# Antibody Fv designs against small nuclear ribonucleoprotein E

Target, small nuclear ribonucleoprotein E from *Albugo laibachii* Nc14: MSTRVQKPMTQPINLMFRFLQNKARVQIWLYEQTQTRIEGRIMGFDEYMNIVLDEAEEVDVKKAKRAPLGRILLKGDTITLMMSIDGSTRA

Starting Fv, numbered sequentially along each chain: VH: DVKLQESGGGSVKLGGSLKLSCVVSGFTFSSYIMSWVRQTPEKRLELVAVITNDADYKYYPDNVKGRFTISRDNAENTLYLQMSSLKSEDTALYYCARGRAQTLIFDYWGQGTSVTVSS VL: DIQLTQSPASLAVSLGQRATISCRASQSVSLGVINQLHWYQHKPGQPPKLLIKYASKLVSGVPARFSGSGSGTDFTLNIHPVEEEDTATYYCQHFNGGSTTFGGGTKLEIK

Backbone model:
């Protein structure tokens, strides 16, 4: 059972910019995969929300297991939700 | 039609202060990241400052950090640049620029306002 | 920060010929397939105009005689055929999500 407090992202236009600047780890929810999340540190993005993550991990929500993915590109149309998972980086 | 109009430029002495304004129309100002970009006498383009749509995050390159402050009034559709401790290298044509989406790819610019810093 | 070096600093090209402008980055500006390198045209007395985004994507309303290519550290803007109205200074730009830098500019004249 997870006790971590989550802050769902409401997709304001400038949160991607802040996450990159703060080197925050984010959790990303995928459109067609509700049992799997992607976590990683944002390295860059484009105007279509295509995102390069580094130190990425695939997270199995049900089994609480993690598989390393390294550096990946996520297509913007696969992303449902993005949130910071490191609240201590907030200024 | 998207329009950006800068004002407030002029001649100012070394160490002086000046406040630039940019009034915008033709788009929802509060939805856009805005920037100041300057063109030096040598025709180089340089980022000066960035402000997010709700002003909760601002960015400055090292050469202006601590001397310049970007701000915005979303109710008045106006972007500002407060400049202080001005140096000769701040002499430039200052542009107000609108970023595409969440980027600093500038799809609309104003005509610019000229700042001359002299001793 | 990433430095962008444009070459040549200026060139003169005959009407109807090809102009080739280079932009070299001090380190890669490619994140996978995303080329964070953009081109602007700056005519005297006008604001800068975005021509090409992501190295090769032509902006709507820009004539097809403009094209861009490259990846990694080396990028090129081509204008073919060159027309009188293309007299301008051309700038490359890098954006990585946090900051942006511009190249030093290339002045194109039609001779």
């Amino acid at each position: 059972m997870s006790t971590r407090v989550q802050k769902p992202m409401t997709q304001p236009i400038n949160l991607m910019f802040r996450f990159l600047q703060n080197k925050a780890r984010v959790q990303i929810w995928l459109y067609e995969q509700t049992q799997t999340r992607i976590e990683g540190r944002i390295m860059g993005f484009d105007e279509y929300m295509n995102i390069v993550l580094d130190e990425a991990e695939e997270v199995d929500v049900k089994k609480a297991k993690r598989a390393p993915l390294g550096r990946i590109l996520l297509k913007g149309d696969t992303i449902t939700l993005m949130m910071s998972i490191d609240g201590s980086t907030r200024a | 039609d998207v329009k950006l109009q800068e004002s407030g430029g002029g001649s100012v002495k070394l160490g002086g202060s000046l406040k630039l304004s940019c009034v915008v129309s033709g788009f929802t100002f509060s939805s856009y990241i805005m920037s100041w970009v300057r063109q030096t006498p040598e025709k180089r383009l340089e980022l000066v400052a960035v402000i997010t749509n709700d002003a909760d995050y601002k960015y400055y390159p090292d050469n202006v950090k601590g001397r310049f402050t970007i701000s915005r009034d979303n109710a008045e559709n106006t972007l500002y640049l407060q400049m202080s401790s001005l140096k000769s290298e701040d002499t430039a044509l200052y542009y107000c620029a609108r970023g595409r989406a969440q980027t600093l790819i500038f799809d609309y610019w104003g005509q610019g306002t000229s700042v001359t810093v002299s001793s | 920060d990433i430095q962008l070096t444009q070459s040549p600093a200026s060139l003169a090209v005959s009407l109807g010929q090809r102009a080739t402008i280079s932009c070299r980055a001090s380190q890669s500006v490619s994140l996978g397939v995303i080329n964070q390198l953009h081109w602007y045209q700056h005519k005297p007395g006008q604001p800068p105009k975005l021509l090409i985004k992501y190295a090769s994507k032509l902006v709507s309303g820009v004539p097809a005689r403009f094209s861009g290519s490259g990846s990694g550290t080396d990028f090129t803007l081509n204008i073919h055929p060159v027309e009188e109205e293309d007299t301008a200074t051309y700038y490359c730009q890098h954006f990585n999500g946090g900051s942006t830098t511009f190249g030093g500019g290339t002045k194109l004249e039609i001779k």

Every structure and outcome here was computed, and no binding was measured.

## Candidate 1

The edits were heavy-chain Ala101Arg/Gln102Tyr and light-chain Gly32Met. In CDR-H3, Ala101 had rested against target Glu47, while Gln102 lay on Ile13, Met16 and Phe45 and hydrogen-bonded to the Ile13 backbone. Gly32, in CDR-L1, had no stable contact.

The combination was predicted to improve binding and became the parent. Tyr102 lay against target Ile13, Phe45, Glu47 and Met49, and Met32 reached Val52, Arg71, Ile72 and Leu73. Arg101 only grazed Ile13. Covering two largely hydrophobic patches probably outweighed the hydrogen bonds lost, including one from heavy-chain Asn53 to target Asn14.

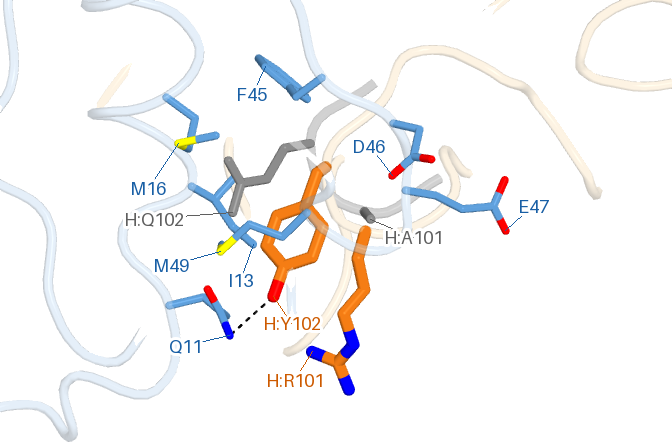
Heavy-chain Gln102Tyr/Ala101Arg near target Ile13, Phe45, Glu47 and Met49, with old side chains gray, new ones orange and target residues blue. In every panel, a dashed line is a polar contact in that particular model; a bond that most other predictions lack is treated as absent in the text.

## Candidate 2

Heavy-chain Arg101Asn/Thr103Arg came with light-chain Gly97Arg. Arg101 had brushed target Ile13 and Thr103 had contacted Glu47, while Gly97, in CDR-L3, skimmed Phe17, Leu20 and Phe45.

This was a far poorer predicted binder, with no reliable placement on the target. An arginine replacing a glycine beside hydrophobic residues may have lacked room, although the other edits could also have been responsible.

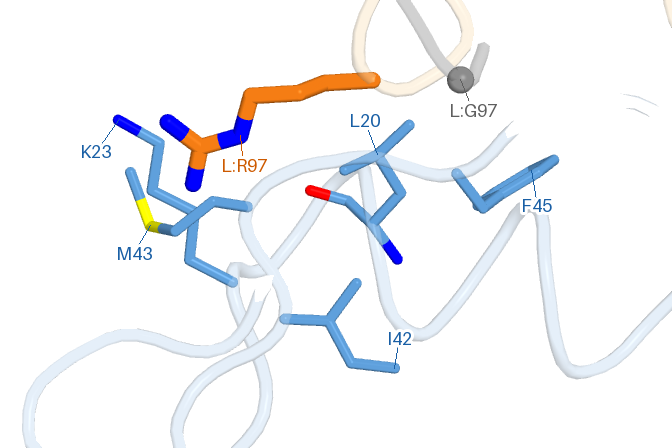
Light-chain Gly97Arg, superposed on the parent's pose, near target Leu20, Met43 and Phe45.

## Candidate 3

Heavy-chain Tyr57Asp was paired with light-chain Leu31Gly. Tyr57, in CDR-H2, had lain on target helix residues Phe17 and Arg18, and Leu31, in CDR-L1, on strand residues Met43, Gly44 and Val52.

Binding was expected to be much weaker, and no credible complex emerged. Both edits stripped away nonpolar surface, plausibly loosening two separate parts of the interface.

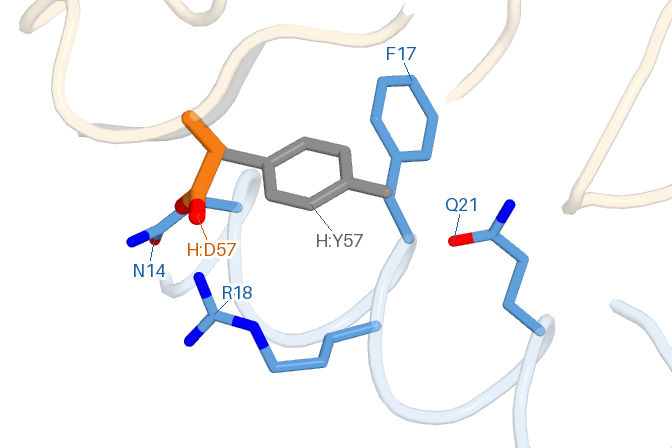
Heavy-chain Tyr57Asp, superposed on the parent's pose, beside target Asn14, Phe17, Arg18 and Gln21.

## Candidate 4

This candidate carried heavy-chain Lys58Ile and light-chain Leu31Phe. Lys58, in CDR-H2, had made no lasting contact, whereas Leu31 covered target Met43, Gly44 and Val52.

The pair gave a better predicted binder and was carried forward. Phe31 kept the same partners, and Ile58 stayed off the target. Light-chain Ile34 gained target Phe45, and the light-chain Gly97 backbone bonded to Gln21, although heavy-chain Val50 and Thr52 lost their helix contacts. A flat ring may suit the surface over target Gly44, which has no side chain, but neither edit was tested alone.

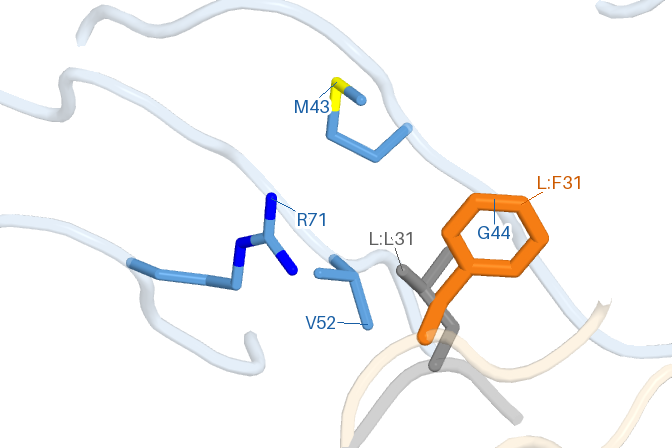
Light-chain Leu31Phe beside target Met43, Gly44, Val52 and Arg71.

## Candidate 5

Heavy-chain Gly99Ala, in CDR-H3, accompanied light-chain Asn35His, in CDR-L1. Neither old residue had consistently touched the target.

These edits were predicted to improve binding, making this the new parent. The new side chains also stayed off the target, so contacts did not explain the gain. Subtle changes in loop shape or stiffness were one possibility.

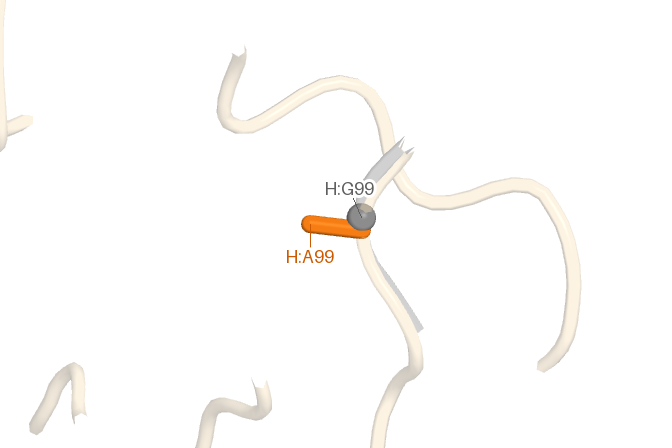
Heavy-chain Gly99Ala, with no target residue near enough to draw.

## Candidate 6

Heavy-chain Asn53Asp/Arg100Tyr/Tyr102Lys was combined with light-chain Ile34Leu. Asn53 had grazed target Ile13, and Arg100 had formed a salt bridge with Glu47. Tyr102 contacted Ile13, Met16, Phe45, Glu47 and Met49 and bonded to the Gln11 backbone. Ile34 sat on Phe45 and Asp46.

The result was expected to be a much weaker binder, and its position was unresolved. Removing a charge partner for Glu47 and placing lysine in a hydrophobic site were both plausible costs.

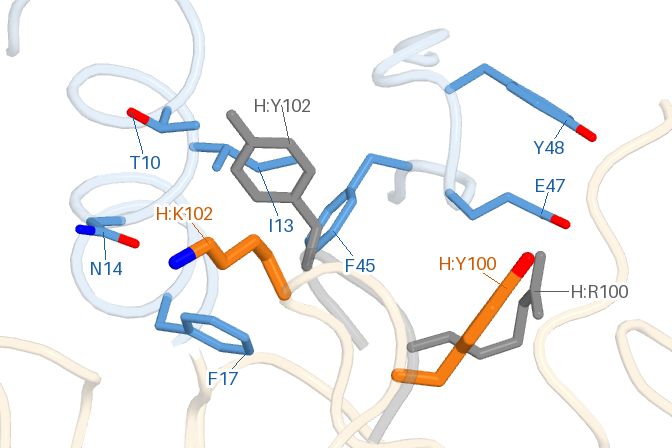
Heavy-chain Tyr102Lys/Arg100Tyr near target Ile13, Phe17, Phe45 and Glu47.

## Candidate 7

Heavy-chain Tyr102Gln and light-chain Met32Gly restored two starting residues. Tyr102 had occupied the site around target Ile13, Phe45 and Met49, and Met32 had covered Val52, Arg71, Ile72 and Leu73.

The reversal was predicted to impair binding severely. Gln102 held Ile13, Met16 and Phe45 but lost Glu47, Met49 and the Gln11 bond, while Gly32 held nothing steadily. New contacts from heavy-chain Arg101 to target Glu47 and heavy-chain Leu104 to Phe17 did not compensate. This suggested that Tyr102, Met32 or both had driven the gain in candidate 1.

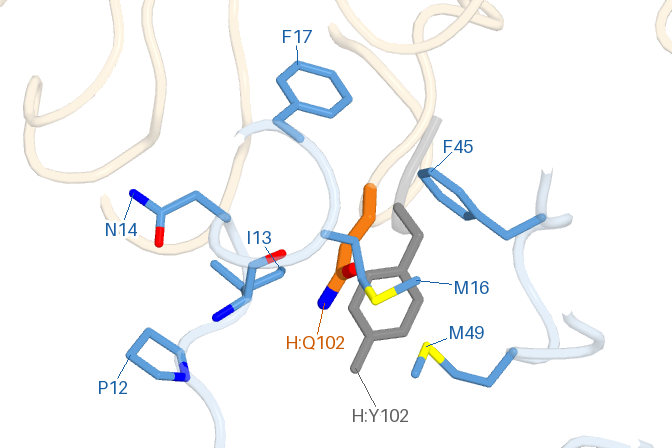
Heavy-chain Tyr102Gln among target Ile13, Met16, Phe45 and Met49.

## Candidate 8

Heavy-chain Tyr57Glu was tried with light-chain Thr100Ser. In this parent, Tyr57 leaned on target Asn14 and Phe17 and hydrogen-bonded to Gln21. Thr100, in CDR-L3, had no regular partner.

A far poorer predicted binder resulted, without a dependable pose. The new glutamate followed heavy-chain Asp54 and Asp56, so it may have crowded the loop with negative charge while giving up the ring's contacts.

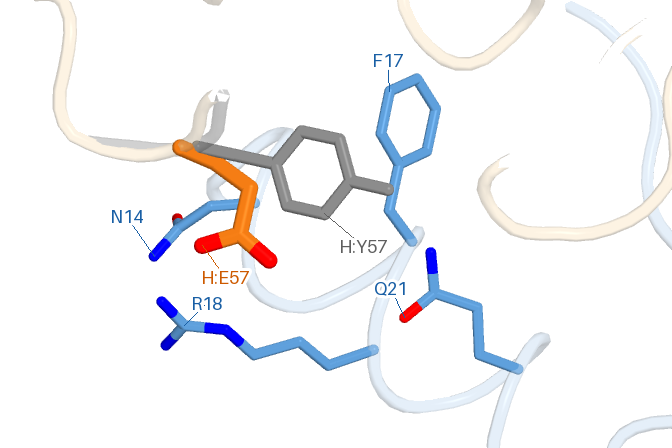
Heavy-chain Tyr57Glu, superposed on the parent's pose, facing target Asn14, Phe17, Arg18 and Gln21.

## Candidate 9

The edits were heavy-chain Arg100Tyr/Tyr102Ile and light-chain Lys53Ile/Gly97His. Arg100 and the framework residue Lys53 had each formed a salt bridge to target Glu47. Tyr102 filled the site around Ile13 and Phe45, and the Gly97 backbone bonded to Gln21.

Predicted binding fell sharply, and the Fv could not be placed with confidence. Depriving Glu47 of its positive partners was a likely contributor, though inseparable from the other changes.

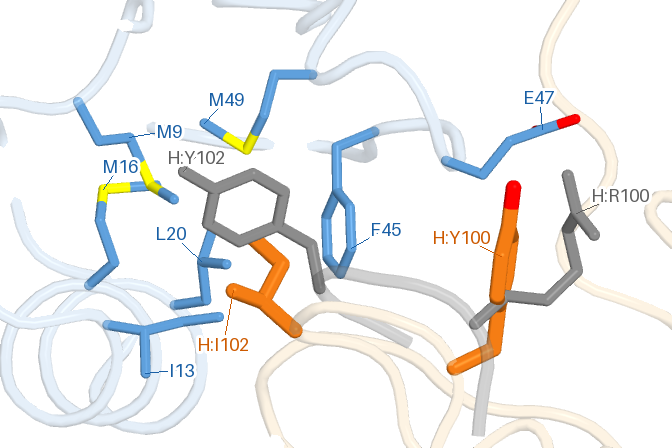
Heavy-chain Tyr102Ile/Arg100Tyr near target Ile13, Met16, Phe45 and Glu47.

## Candidate 10

This candidate carried heavy-chain Ser31Gly/Tyr57Glu. Ser31, in CDR-H1, had no persistent contact, while Tyr57 engaged target Asn14, Phe17 and Gln21.

It was expected to bind far more weakly and yielded no trustworthy pose. The resemblance to candidate 8 suggested that Glu57 fitted poorly in this parent's loop.

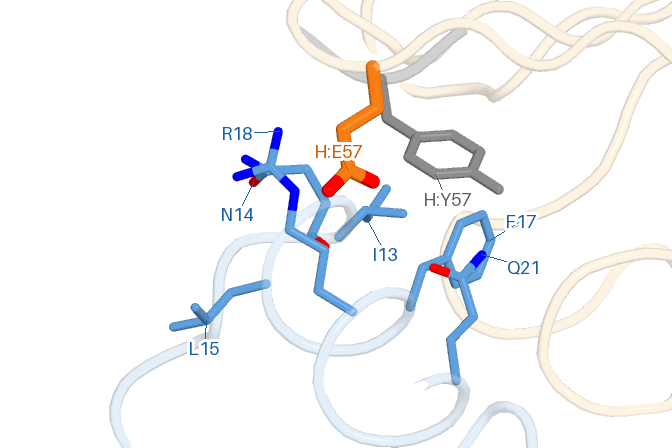
Heavy-chain Tyr57Glu, superposed on the parent's pose, near target Ile13, Asn14, Phe17 and Arg18.

## Candidate 11

Heavy-chain Tyr57Glu was next joined by light-chain Val59Leu. Tyr57 had contacted target Asn14, Phe17 and Gln21, and Val59, in CDR-L2, had no stable partner.

The pair was predicted to impair binding greatly. Glu57 moved to target Pro12 and the Ile13 backbone, and Leu59 stayed off the target. Heavy-chain Tyr102 lost Ile13, and light-chain Met32 lost Arg71 and Ile72. The interface appeared to have slipped, with no salt bridge to satisfy the added charge.

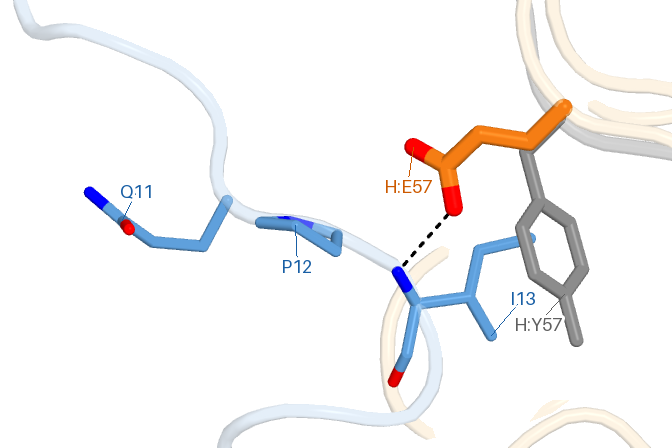
Heavy-chain Tyr57Glu near target Gln11, Pro12 and Ile13, with the parent superposed on the new pose.

## Candidate 12

Heavy-chain Tyr57Phe/Tyr102Arg came with light-chain Phe31Leu/Asn96Tyr. Tyr57 had hydrogen-bonded to target Gln21, and Tyr102 had sat among Ile13, Met16, Phe45, Glu47 and Met49. Phe31 covered Met43, Gly44 and Val52, and Asn96 brushed Leu20 and Gln21.

This was a poorer predicted binder. Phe57 lay on Phe17, Arg18 and Gln21 without the hydrogen bond. Arg102 kept Ile13, Phe45 and Met49 and bonded to the Glu47 backbone, but lost Met16 and Gln11. Leu31 retained its partners, and Tyr96 found none. Arginine's long stem may have only partly replaced the ring, although the losses could have been spread across the edits.

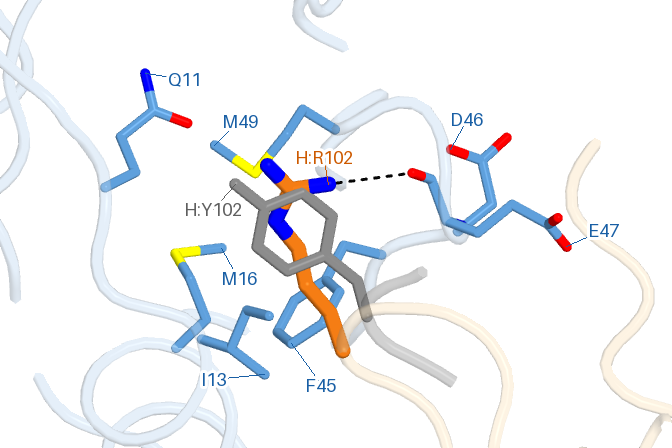
Heavy-chain Tyr102Arg among target Ile13, Phe45, Glu47 and Met49.

## Candidate 13

Heavy-chain Ile33Arg was paired with light-chain Tyr54Phe. Ile33, in CDR-H1, had rested on target Ile13 and Phe17. Tyr54, in CDR-L2, lay over Asp46 and Glu47, hydrogen-bonding to the Glu47 side chain and backbone.

A much weaker binder was expected, and no convincing pose formed. Either adding charge to a hydrophobic contact or removing the hydroxyl beside Glu47 could have accounted for this.

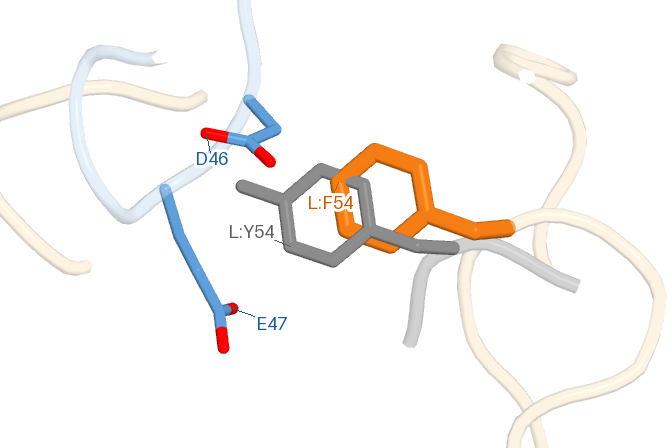
Light-chain Tyr54Phe beside target Asp46 and Glu47.

## Candidate 14

Heavy-chain Asn53Asp/Tyr102Phe accompanied light-chain Ile34Trp. Asn53 had skimmed target Ile13, Tyr102 had bonded to the Gln11 backbone from its hydrophobic site, and Ile34 had touched Phe45 and Asp46.

The edits were predicted to impair binding markedly. Asp53 still only skimmed Ile13, and Phe102 kept most partners but lost Met16 and the Gln11 bond. Trp34 spread onto Gly44 and Val52, while light-chain Met32 lost Val52. The tryptophan may have displaced its neighbor, and the missing hydroxyl or added acid may also have mattered.

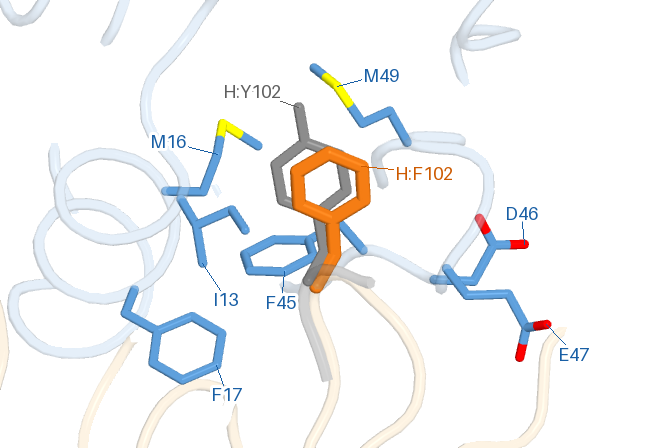
Heavy-chain Tyr102Phe near target Ile13, Phe45, Glu47 and Met49.

## Candidate 15

Heavy-chain Asp56Asn/Tyr57Glu was combined with light-chain Val59Leu/Thr100Ser. Asp56 had touched and hydrogen-bonded to target Asn14, and Tyr57 had engaged Asn14, Phe17 and Gln21. Neither light-chain residue had a steady contact.

This candidate was expected to be a stronger binder and replaced the parent. Glu57 lay along target Phe17 and Arg18, forming a salt bridge with the latter, while Asn56, Leu59 and Ser100 stayed off the target. Heavy-chain Val50 and Thr52 regained the helix, although heavy-chain Tyr102 lost its Gln11 bond, light-chain Met32 lost Arg71 and light-chain Phe95 lost Phe17.

Glu57 had fared badly whenever Asp56 remained, so neutralizing that neighbor probably let it settle against Arg18. The two light-chain edits had never been combined before, however, and could have contributed.

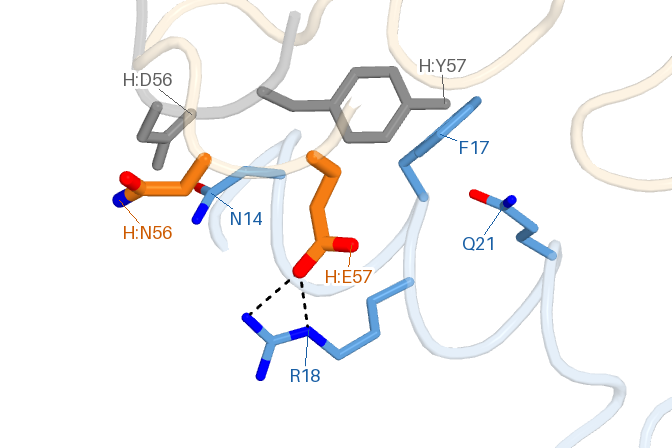
Heavy-chain Tyr57Glu/Asp56Asn beside target Asn14, Phe17, Arg18 and Gln21.

## The resulting design

Candidate 15 was the best overall and a far better predicted binder than the starting Fv, with a moderately confident interface. It carried heavy-chain Asp56Asn/Tyr57Glu/Lys58Ile/Gly99Ala/Ala101Arg/Gln102Tyr and light-chain Leu31Phe/Gly32Met/Asn35His/Val59Leu/Thr100Ser.

Final sequence: VH: DVKLQESGGGSVKLGGSLKLSCVVSGFTFSSYIMSWVRQTPEKRLELVAVITNDANEIYYPDNVKGRFTISRDNAENTLYLQMSSLKSEDTALYYCARARRYTLIFDYWGQGTSVTVSS VL: DIQLTQSPASLAVSLGQRATISCRASQSVSFMVIHQLHWYQHKPGQPPKLLIKYASKLLSGVPARFSGSGSGTDFTLNIHPVEEEDTATYYCQHFNGGSSTFGGGTKLEIK

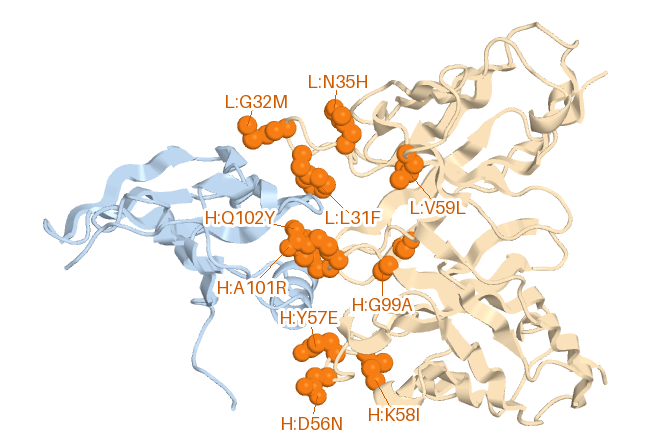
The final complex, with the target pale blue, the binder pale orange and side chains that differ from the start as orange spheres.

## What the target wants from a binder

The predictions favored tyrosine at heavy-chain 102, where the final design's residue lay among target Ile13, Met16, Phe17, Leu20 and Phe45 and bonded to the backbone of Asp46, Glu47 and Met49. Every candidate that replaced it fared worse, though always alongside other edits. On the target's strands, they favored nonpolar light-chain residues: Phe31 over Met43, Gly44 and Val52, Met32 against Val52, Ile72 and Leu73, and Ile34 at Phe45.

Target Glu47 was best served by positive charges at heavy-chain Arg100 and light-chain Lys53, together with hydrogen bonds from light-chain Tyr54. On the helix, the preferred arrangement had heavy-chain Ile33, Val50 and Thr52 covering Phe17, Asp54 bonding to Asn14, and Glu57 pairing with Arg18 beside a neutral residue 56.

The predictions argued against adjacent acids at heavy-chain 56 and 57, charge at heavy-chain 33 or 102, and removing the partners of target Glu47. In the light chain, they disfavored glycine at 31 or 32, tryptophan at 34 and large side chains at 97. Because the edits came in groups, each of these preferences remains an inference.